# Editing a nanobody against carboxymethylenebutenolidase

The target is carboxymethylenebutenolidase from Acidobacteriota.

Target sequence, possibly a single domain: MSEVVELITEDNHELSGYVARPAGEVRGALVVVQEIFGVNEHIRSVTDGYAREGYLSIAPAMFDRYERNVELGYDAAGWKHAKELASQINLDFAMADVQAAIDWLESETSNAIGVVGFCFGGTVAWLSACRLPSVRAAVGYYGAAVPKFLDEKPQCPVMLHYGQLDEHIPLSIVNTIEAKHPTIPLFTYEGAGHAFNRDVDPTAYHSVAAHEARQRTLRFFQQHLAF

Starting nanobody, numbered sequentially along the chain: QVQLQESGGGLVQPGGSLRLSCAASGSFSDFNVMGWYRQTPGNQRELVATITTDGGIDYADSLKGRFTISRENAENTVYLQMNSLKPEDTAIYYCKYIAVLDVGIPEDYWGQGTQVTVSS

Here is the predicted structure of the unmutated complex.
Amino acid sequence: MSEVVELITEDNHELSGYVARPAGEVRGALVVVQEIFGVNEHIRSVTDGYAREGYLSIAPAMFDRYERNVELGYDAAGWKHAKELASQINLDFAMADVQAAIDWLESETSNAIGVVGFCFGGTVAWLSACRLPSVRAAVGYYGAAVPKFLDEKPQCPVMLHYGQLDEHIPLSIVNTIEAKHPTIPLFTYEGAGHAFNRDVDPTAYHSVAAHEARQRTLRFFQQHLAF
Amino acid sequence: QVQLQESGGGLVQPGGSLRLSCAASGSFSDFNVMGWYRQTPGNQRELVATITTDGGIDYADSLKGRFTISRENAENTVYLQMNSLKPEDTAIYYCKYIAVLDVGIPEDYWGQGTQVTVSS
Repeated sequence: MSEVVELITEDNHELSGYVARPAGEVRGALVVVQEIFGVNEHIRSVTDGYAREGYLSIAPAMFDRYERNVELGYDAAGWKHAKELASQINLDFAMADVQAAIDWLESETSNAIGVVGFCFGGTVAWLSACRLPSVRAAVGYYGAAVPKFLDEKPQCPVMLHYGQLDEHIPLSIVNTIEAKHPTIPLFTYEGAGHAFNRDVDPTAYHSVAAHEARQRTLRFFQQHLAF
Repeated sequence: QVQLQESGGGLVQPGGSLRLSCAASGSFSDFNVMGWYRQTPGNQRELVATITTDGGIDYADSLKGRFTISRENAENTVYLQMNSLKPEDTAIYYCKYIAVLDVGIPEDYWGQGTQVTVSS
């Protein structure tokens, strides 16, 4: 079942959260962090997908600080609007928004809480692992700014996924991540570009990479979010 | 905005050498990737080489050993040294700038291209 809830951050900002609940037993809880297109159809589908795997899942509306009810497509107008919102991103606010989602999950379940995120959300997943003590495991997909924060130390297990053809994060940059954090599971996918998990966007989607990364992500969360 | 100006192309005989330059101007990210791509008529642009601000290099597998990429960060200029040129290297060579480490959308910029022609 899905619903929308209202969250309040420590700095008194109100934002929406899209919630997807497992039909059966809850095996863990996840914060699902959006790309730069809002909690749109794609992000809701990803959130629903984790609920089908037994995770109480919430996707906080990270753009509510700047504009409410953002749900963008991937046409020219959607990209223009997404770029305008992305230029306003403040990562301290992003941490407060993720924490508000974590607080809501803690009020609903005693299960361990993880974070998974995509593009912008991939960077947020990394930073959540470094800065938010309540996070028990994090998975980042194609986080372009992760290399900027490699001096920070994750406080929980982290897994990272990158496409080998991602022009925004060339393999030489991925090698820097591996060199700095050699014990963090990091996977690259031949033939996959940026946003290879975006299955509603044929220009970005890479079905083989998306499937493999999802299976690795699910096994990772099963390992680290278990009772 | 970043603007890119390529130079160094031209006509050369098989076995010869050329050195391409790409000077970047405008507002740069502290950490970026510059690179060279090439395009023959009727084909997509293909990667030749990339280099990061800190010197990380990738080459297309088929071009290793003949081409060398380098950069001069003080002048925001990237170079492509092309040795042992073959007729199949004939193409328009494009410089590309990629602002990485952005939290938002990285912006990509292309030069207008420089023609390299290898023929006897």

All structures and binding effects described here are computed rather than measured.

## The CDR3 loop

What happens when the binder's CDR3 changes from D to T at position 102? The edit is predicted to be tolerated, with no gain, so the starting design remains the parent, the design on which the next variant is built. Both side chains only graze target A144 and A145, which may be why removing the charge matters so little.

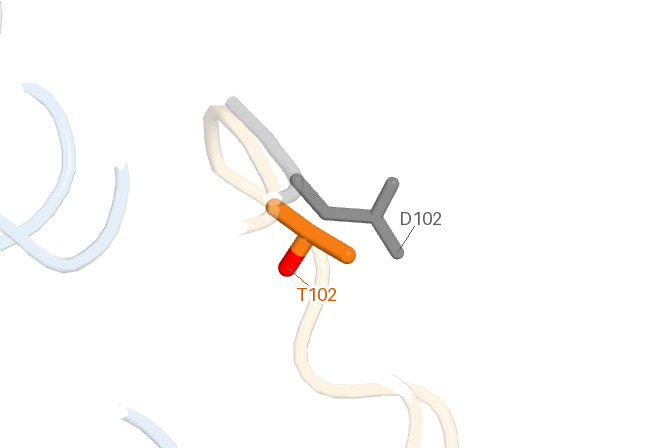
D to T at position 102, with no target residue near enough to draw; close-ups show the old side chain in gray, the new in orange and target residues in blue. Dashes in these pictures mark polar contacts in a single prediction; only those that persist from model to model count as bonds in the text.

How about two edits together, I to N at position 98 and L to V at position 101? This variant is expected to be a stronger binder and becomes the parent. Binder residue 98 shifts from target E167 to H168, while V101 only brushes target K148, where the longer leucine rested against both P147 and K148. Hydrogen bonds appear from the backbone of binder V100 and D102 to target K148, and from binder D108 to target H168. These may account for the gain, though neither edit can be credited alone.

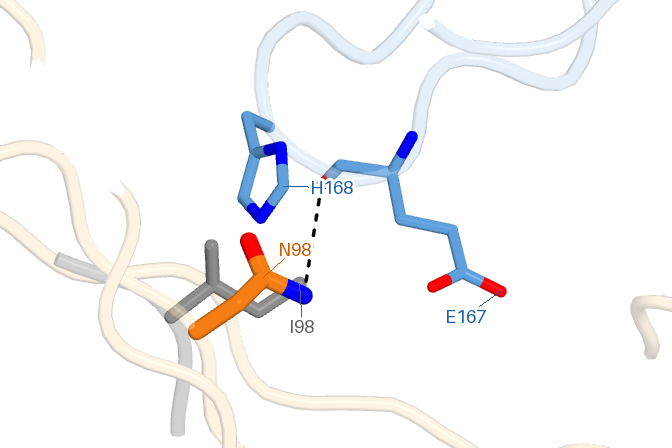
I to N at position 98, with target E167 and H168.

## CDR2 and the hydrophobic residues of CDR3

Does it matter if CDR2 loses a charge, through D to N at position 58? The edit is predicted to be damaging and is dropped. The binder's aspartate lies against target S172, and asparagine keeps that contact while adding L171, so the contacts do not explain the loss.

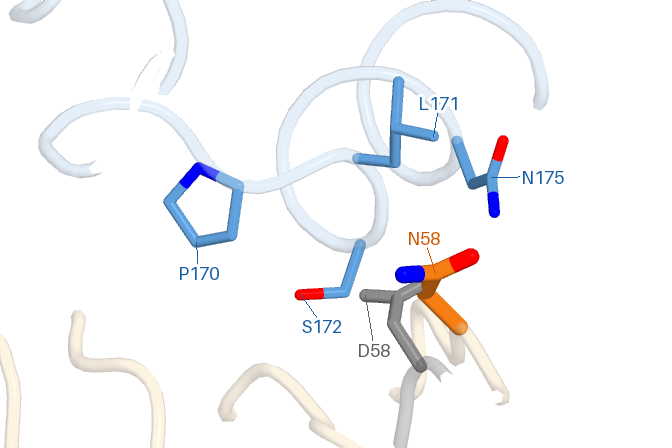
D to N at position 58, with target P170, L171, S172 and N175.

What comes of moving a side chain's branch point, with I to L at position 105? The change is predicted to be highly advantageous and is carried forward. In the parent, binder I105 lies against target K83, A86 and S87. Leucine instead meets the target's helical W79 and its loop residues H168 and H194, and its shape plausibly fits better among these flat rings.

Other parts of the interface shift too. Binder F31 gains target K148 and T176, and binder D54 also reaches T176. Binder V100 leaves target A144, and both backbone hydrogen bonds to target K148 disappear, so they seem dispensable in this arrangement.

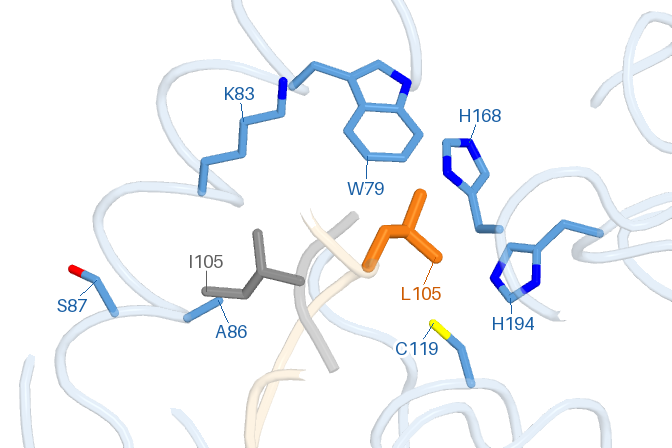
I to L at position 105, with target W79, K83, A86, S87, H168 and H194.

How does a longer side chain fare nearby, with V to M at position 103? The variant is expected to be a much weaker binder, and valine stays. Binder V103 sits in a hydrophobic patch formed by target A86, I89, L91 and F120. Methionine loses L91, and binder D54 parts from target T176. The patch appears to suit a compact, branched side chain better than a long, flexible one.

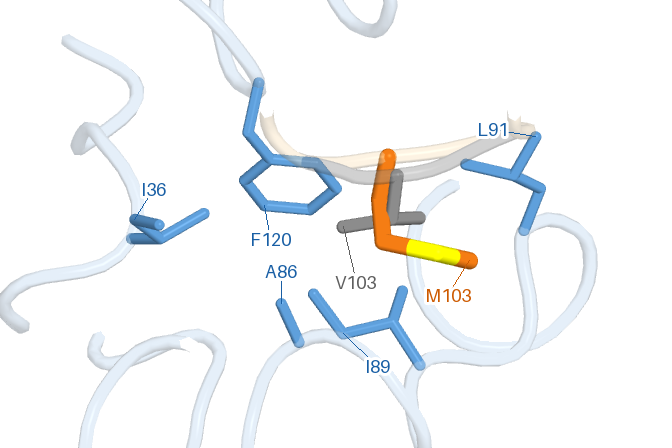
V to M at position 103, with target I36, A86, I89, L91 and F120.

What does D to N at position 58 do now that the parent carries L105? Again it is predicted to be damaging and is discarded. Both residues touch target L171 and S172. Since they are nearly the same shape, the repeated result suggests a role for the charge, although the contacts reveal no partner for it.

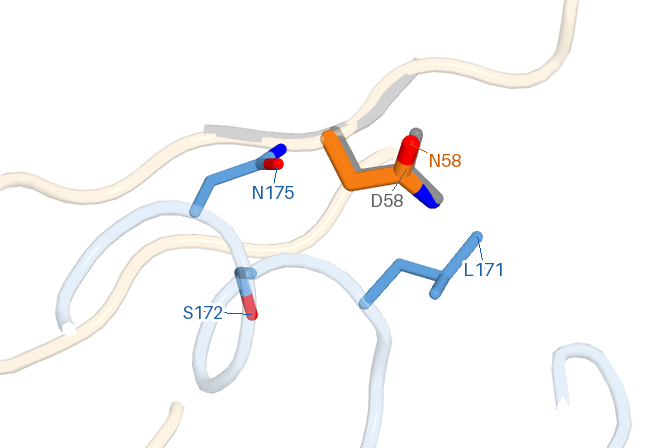
D to N at position 58, with target L171, S172 and N175.

## CDR1 and the flanks of CDR3

What if N to T at position 98 is paired with V to P at position 100? A weaker binder is expected, so the parent stands. Binder N98 lightly touches target E167 and H168, whereas threonine finds no lasting partner. Proline keeps valine's contact with target K148, but binder F31 loses K148 and binder P106 loses target A144. Proline's rigid backbone might reshape the loop, though either edit could be responsible.

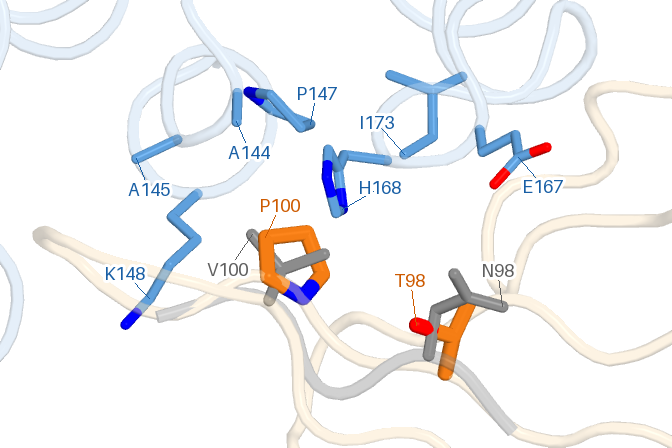
V to P at position 100 and N to T at position 98, with target residues including A144, K148, E167 and H168.

Is CDR1 sensitive to F to L at position 28? The edit is predicted to be tolerated, but offers no benefit and is not kept. Neither side chain makes a sustained contact with the target, and binder F31 loses its contact with target I173 at no evident cost.

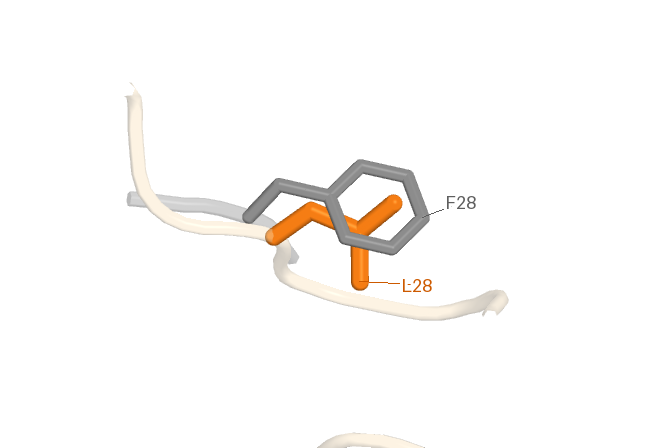
F to L at position 28, with no target residue close enough to show.

What follows from V to A at position 33 together with L to T at position 105? The pair is predicted to be severely damaging and is set aside. Binder V33 spans target P170 and I173, but alanine reaches only I173. Binder T105 keeps target W79 and H168 and gives up H194. Elsewhere, binder N98 gains target P170 and binder F31 loses target K148. Both smaller side chains probably leave surface poorly covered, though their effects cannot be separated.

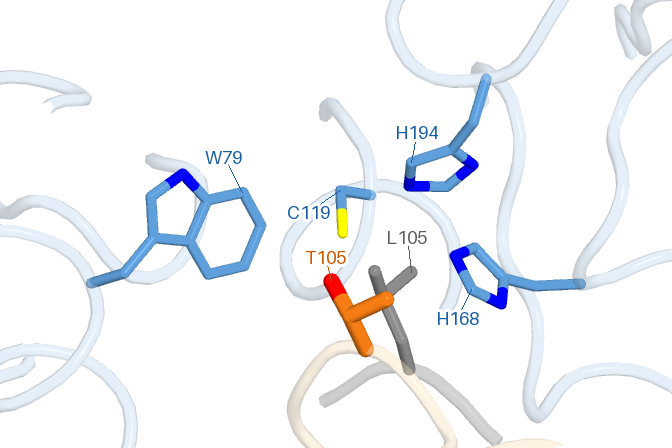
L to T at position 105, with target W79, C119, H168 and H194.

And if the starting residue returns, through N to I at position 98? This is predicted to be advantageous, and the variant becomes the parent. The binder trades faint contacts with target E167 and H168 for packing against target P170, whose nonpolar ring likely suits isoleucine. Asparagine arrived as half of a favorable pair, which shows why such edits are worth testing singly once their surroundings change.

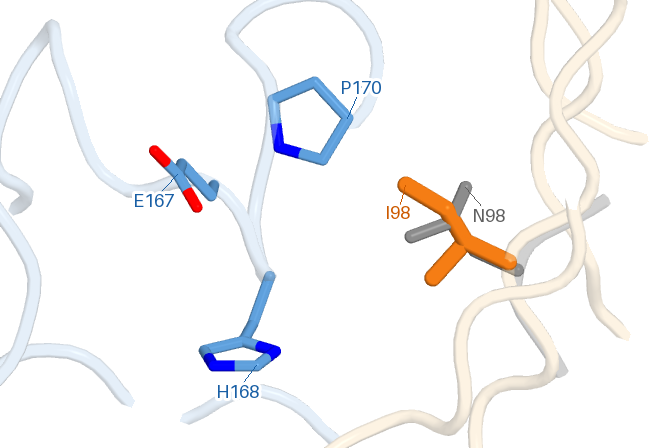
N to I at position 98, with target E167, H168 and P170.

## The target helices around K148 and S172

How does the binder respond to V to I at position 33 plus D to E at position 54? It is expected to be a far weaker binder, and neither edit is kept. Binder I33 holds target I173 but loses P170. Binder D54 rested on target T176, while the longer glutamate lies near target D151, where like charges may repel.

The neighbors rearrange as well: binder F31 loses target I173 and T176, and binder T52 shifts its packing from target S172 to T176. Binder T50 settles against target S172, and binder D58 gains a hydrogen bond to target N175. Either edit could drive these shifts.

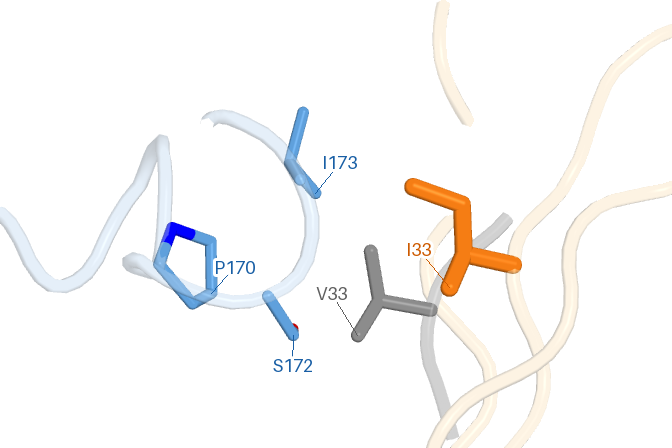
V to I at position 33, with target P170, S172 and I173.

What is the effect of D to L at position 102? It is predicted to be tolerated, leaving the parent unchanged. Binder D102 by now touches target L91 and forms a salt bridge with K148. Leucine replaces this with packing against target L91, K148 and F149. Binder D108 gains a hydrogen bond to target H168, while binder F31 loses target K148 and binder V103 loses target L91. The gains and losses may roughly cancel.

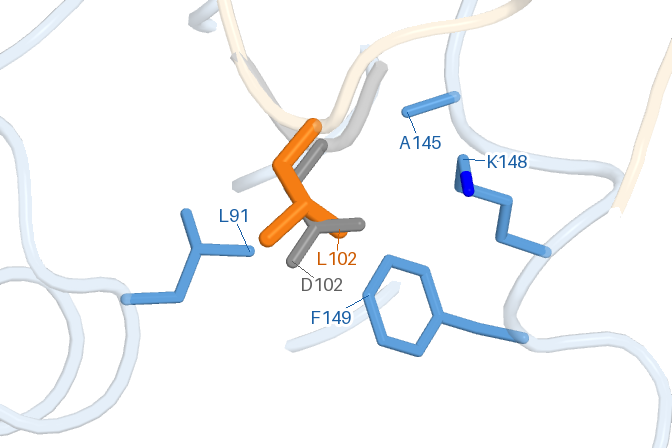
D to L at position 102, with target L91, A145, K148 and F149.

What about T to K at position 52 combined with V to S at position 100? The combination is predicted to be very damaging and is rejected. In the parent, binder T52 nestles against target S172 and I173 and hydrogen-bonds to T176, while binder V100 covers target A145 and K148. The variant cannot be placed reliably on the target, so its contacts are unknown. Lysine may be too long, serine too small and polar, or both.

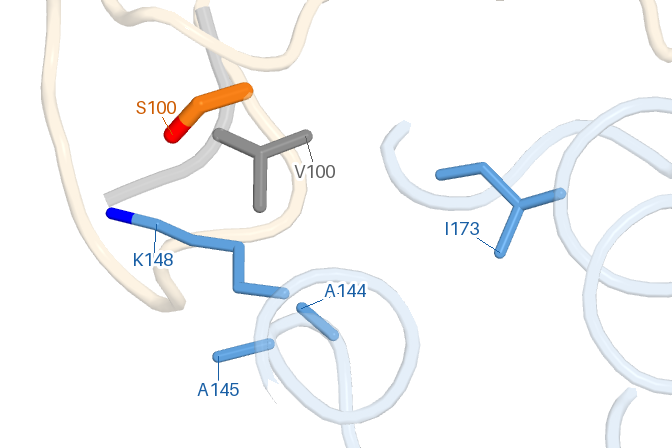
V to S at position 100, overlaid on the parent's pose, with target A144, A145, K148 and I173.

Where does T to R at position 50 lead? The variant is expected to be a weaker binder, so threonine remains. Binder T50 forms a hydrogen bond with target S172, whereas arginine leans on target P170. That contact apparently fails to make up for the lost bond or the added bulk and charge.

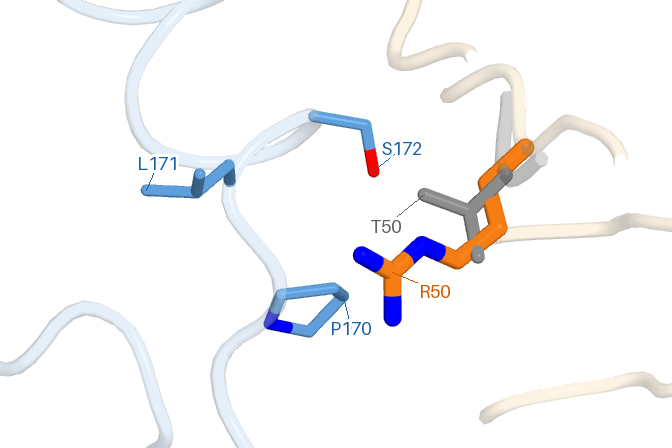
T to R at position 50, with target P170, L171 and S172.

Does an extra carbon make a difference in V to I at position 101? The edit is predicted to be tolerated, with no advantage, and is not adopted. Both binder residues merely skim target A145 and K148, and a new hydrogen bond from binder D108 to target H168 brings no clear benefit.

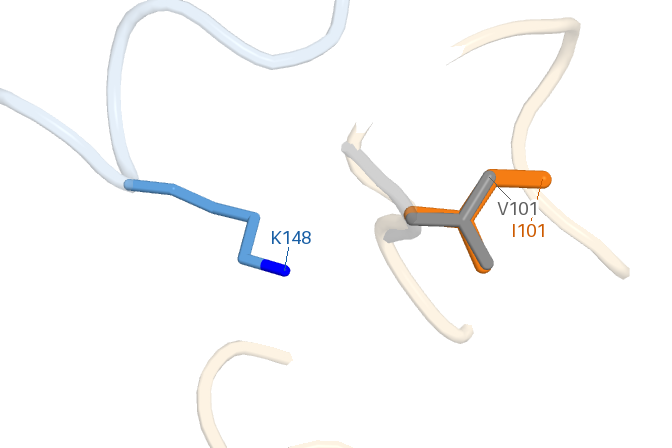
V to I at position 101, with target K148.

What does removing a carbon do, with I to V at position 57? Binding is expected to be about the same, and the parent is retained. Either binder residue hydrogen-bonds to target N175 through its backbone, which probably explains why this small side-chain change has little effect.

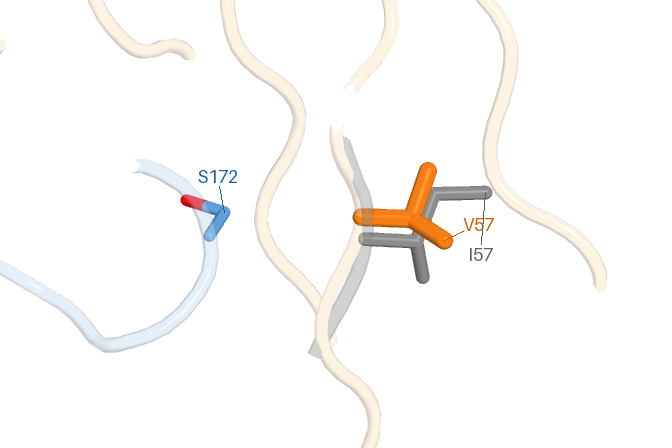
I to V at position 57, with target S172.

## The whole interface

The best design overall is: QVQLQESGGGLVQPGGSLRLSCAASGSFSDFNVMGWYRQTPGNQRELVATITTDGGIDYADSLKGRFTISRENAENTVYLQMNSLKPEDTAIYYCKYIAVVDVGLPEDYWGQGTQVTVSS

It is expected to be a much stronger binder than the start, and its interface is modelled with confidence. With position 98 restored, it differs only by L to V at position 101 and I to L at position 105.

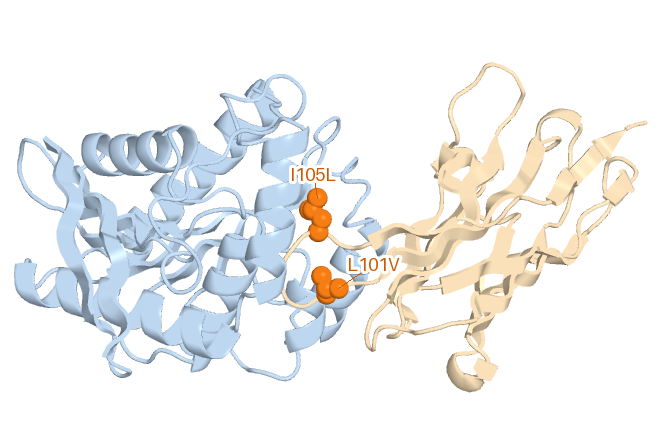
The final complex, with the target in pale blue, the binder in pale orange and the changed side chains, V101 and L105, as orange spheres.

The predictions favor a binder whose CDR3 offers closely fitting hydrophobic side chains: leucine at 105 against target W79, H168 and H194, compact valine at 103 in the patch around target L91 and F120, and isoleucine at 98 on target P170. Binder F31, V33 and V100 extend the packing across target K148, P170 and I173. Along the target helix from L171 to T176, the favored CDR2 residues are short and polar, with binder T50 and T52 supplying hydrogen bonds and aspartate preferred to asparagine at 58.

Binder positions 28, 57, 101 and 102 accept the single edits tried, without predicted gain. The predictions argue against methionine at 103, arginine at 50 and asparagine at 58. On the less specific evidence of paired edits, they also discourage resizing V33, lengthening T52 or D54, placing proline or serine at 100, and placing threonine at 98 or 105.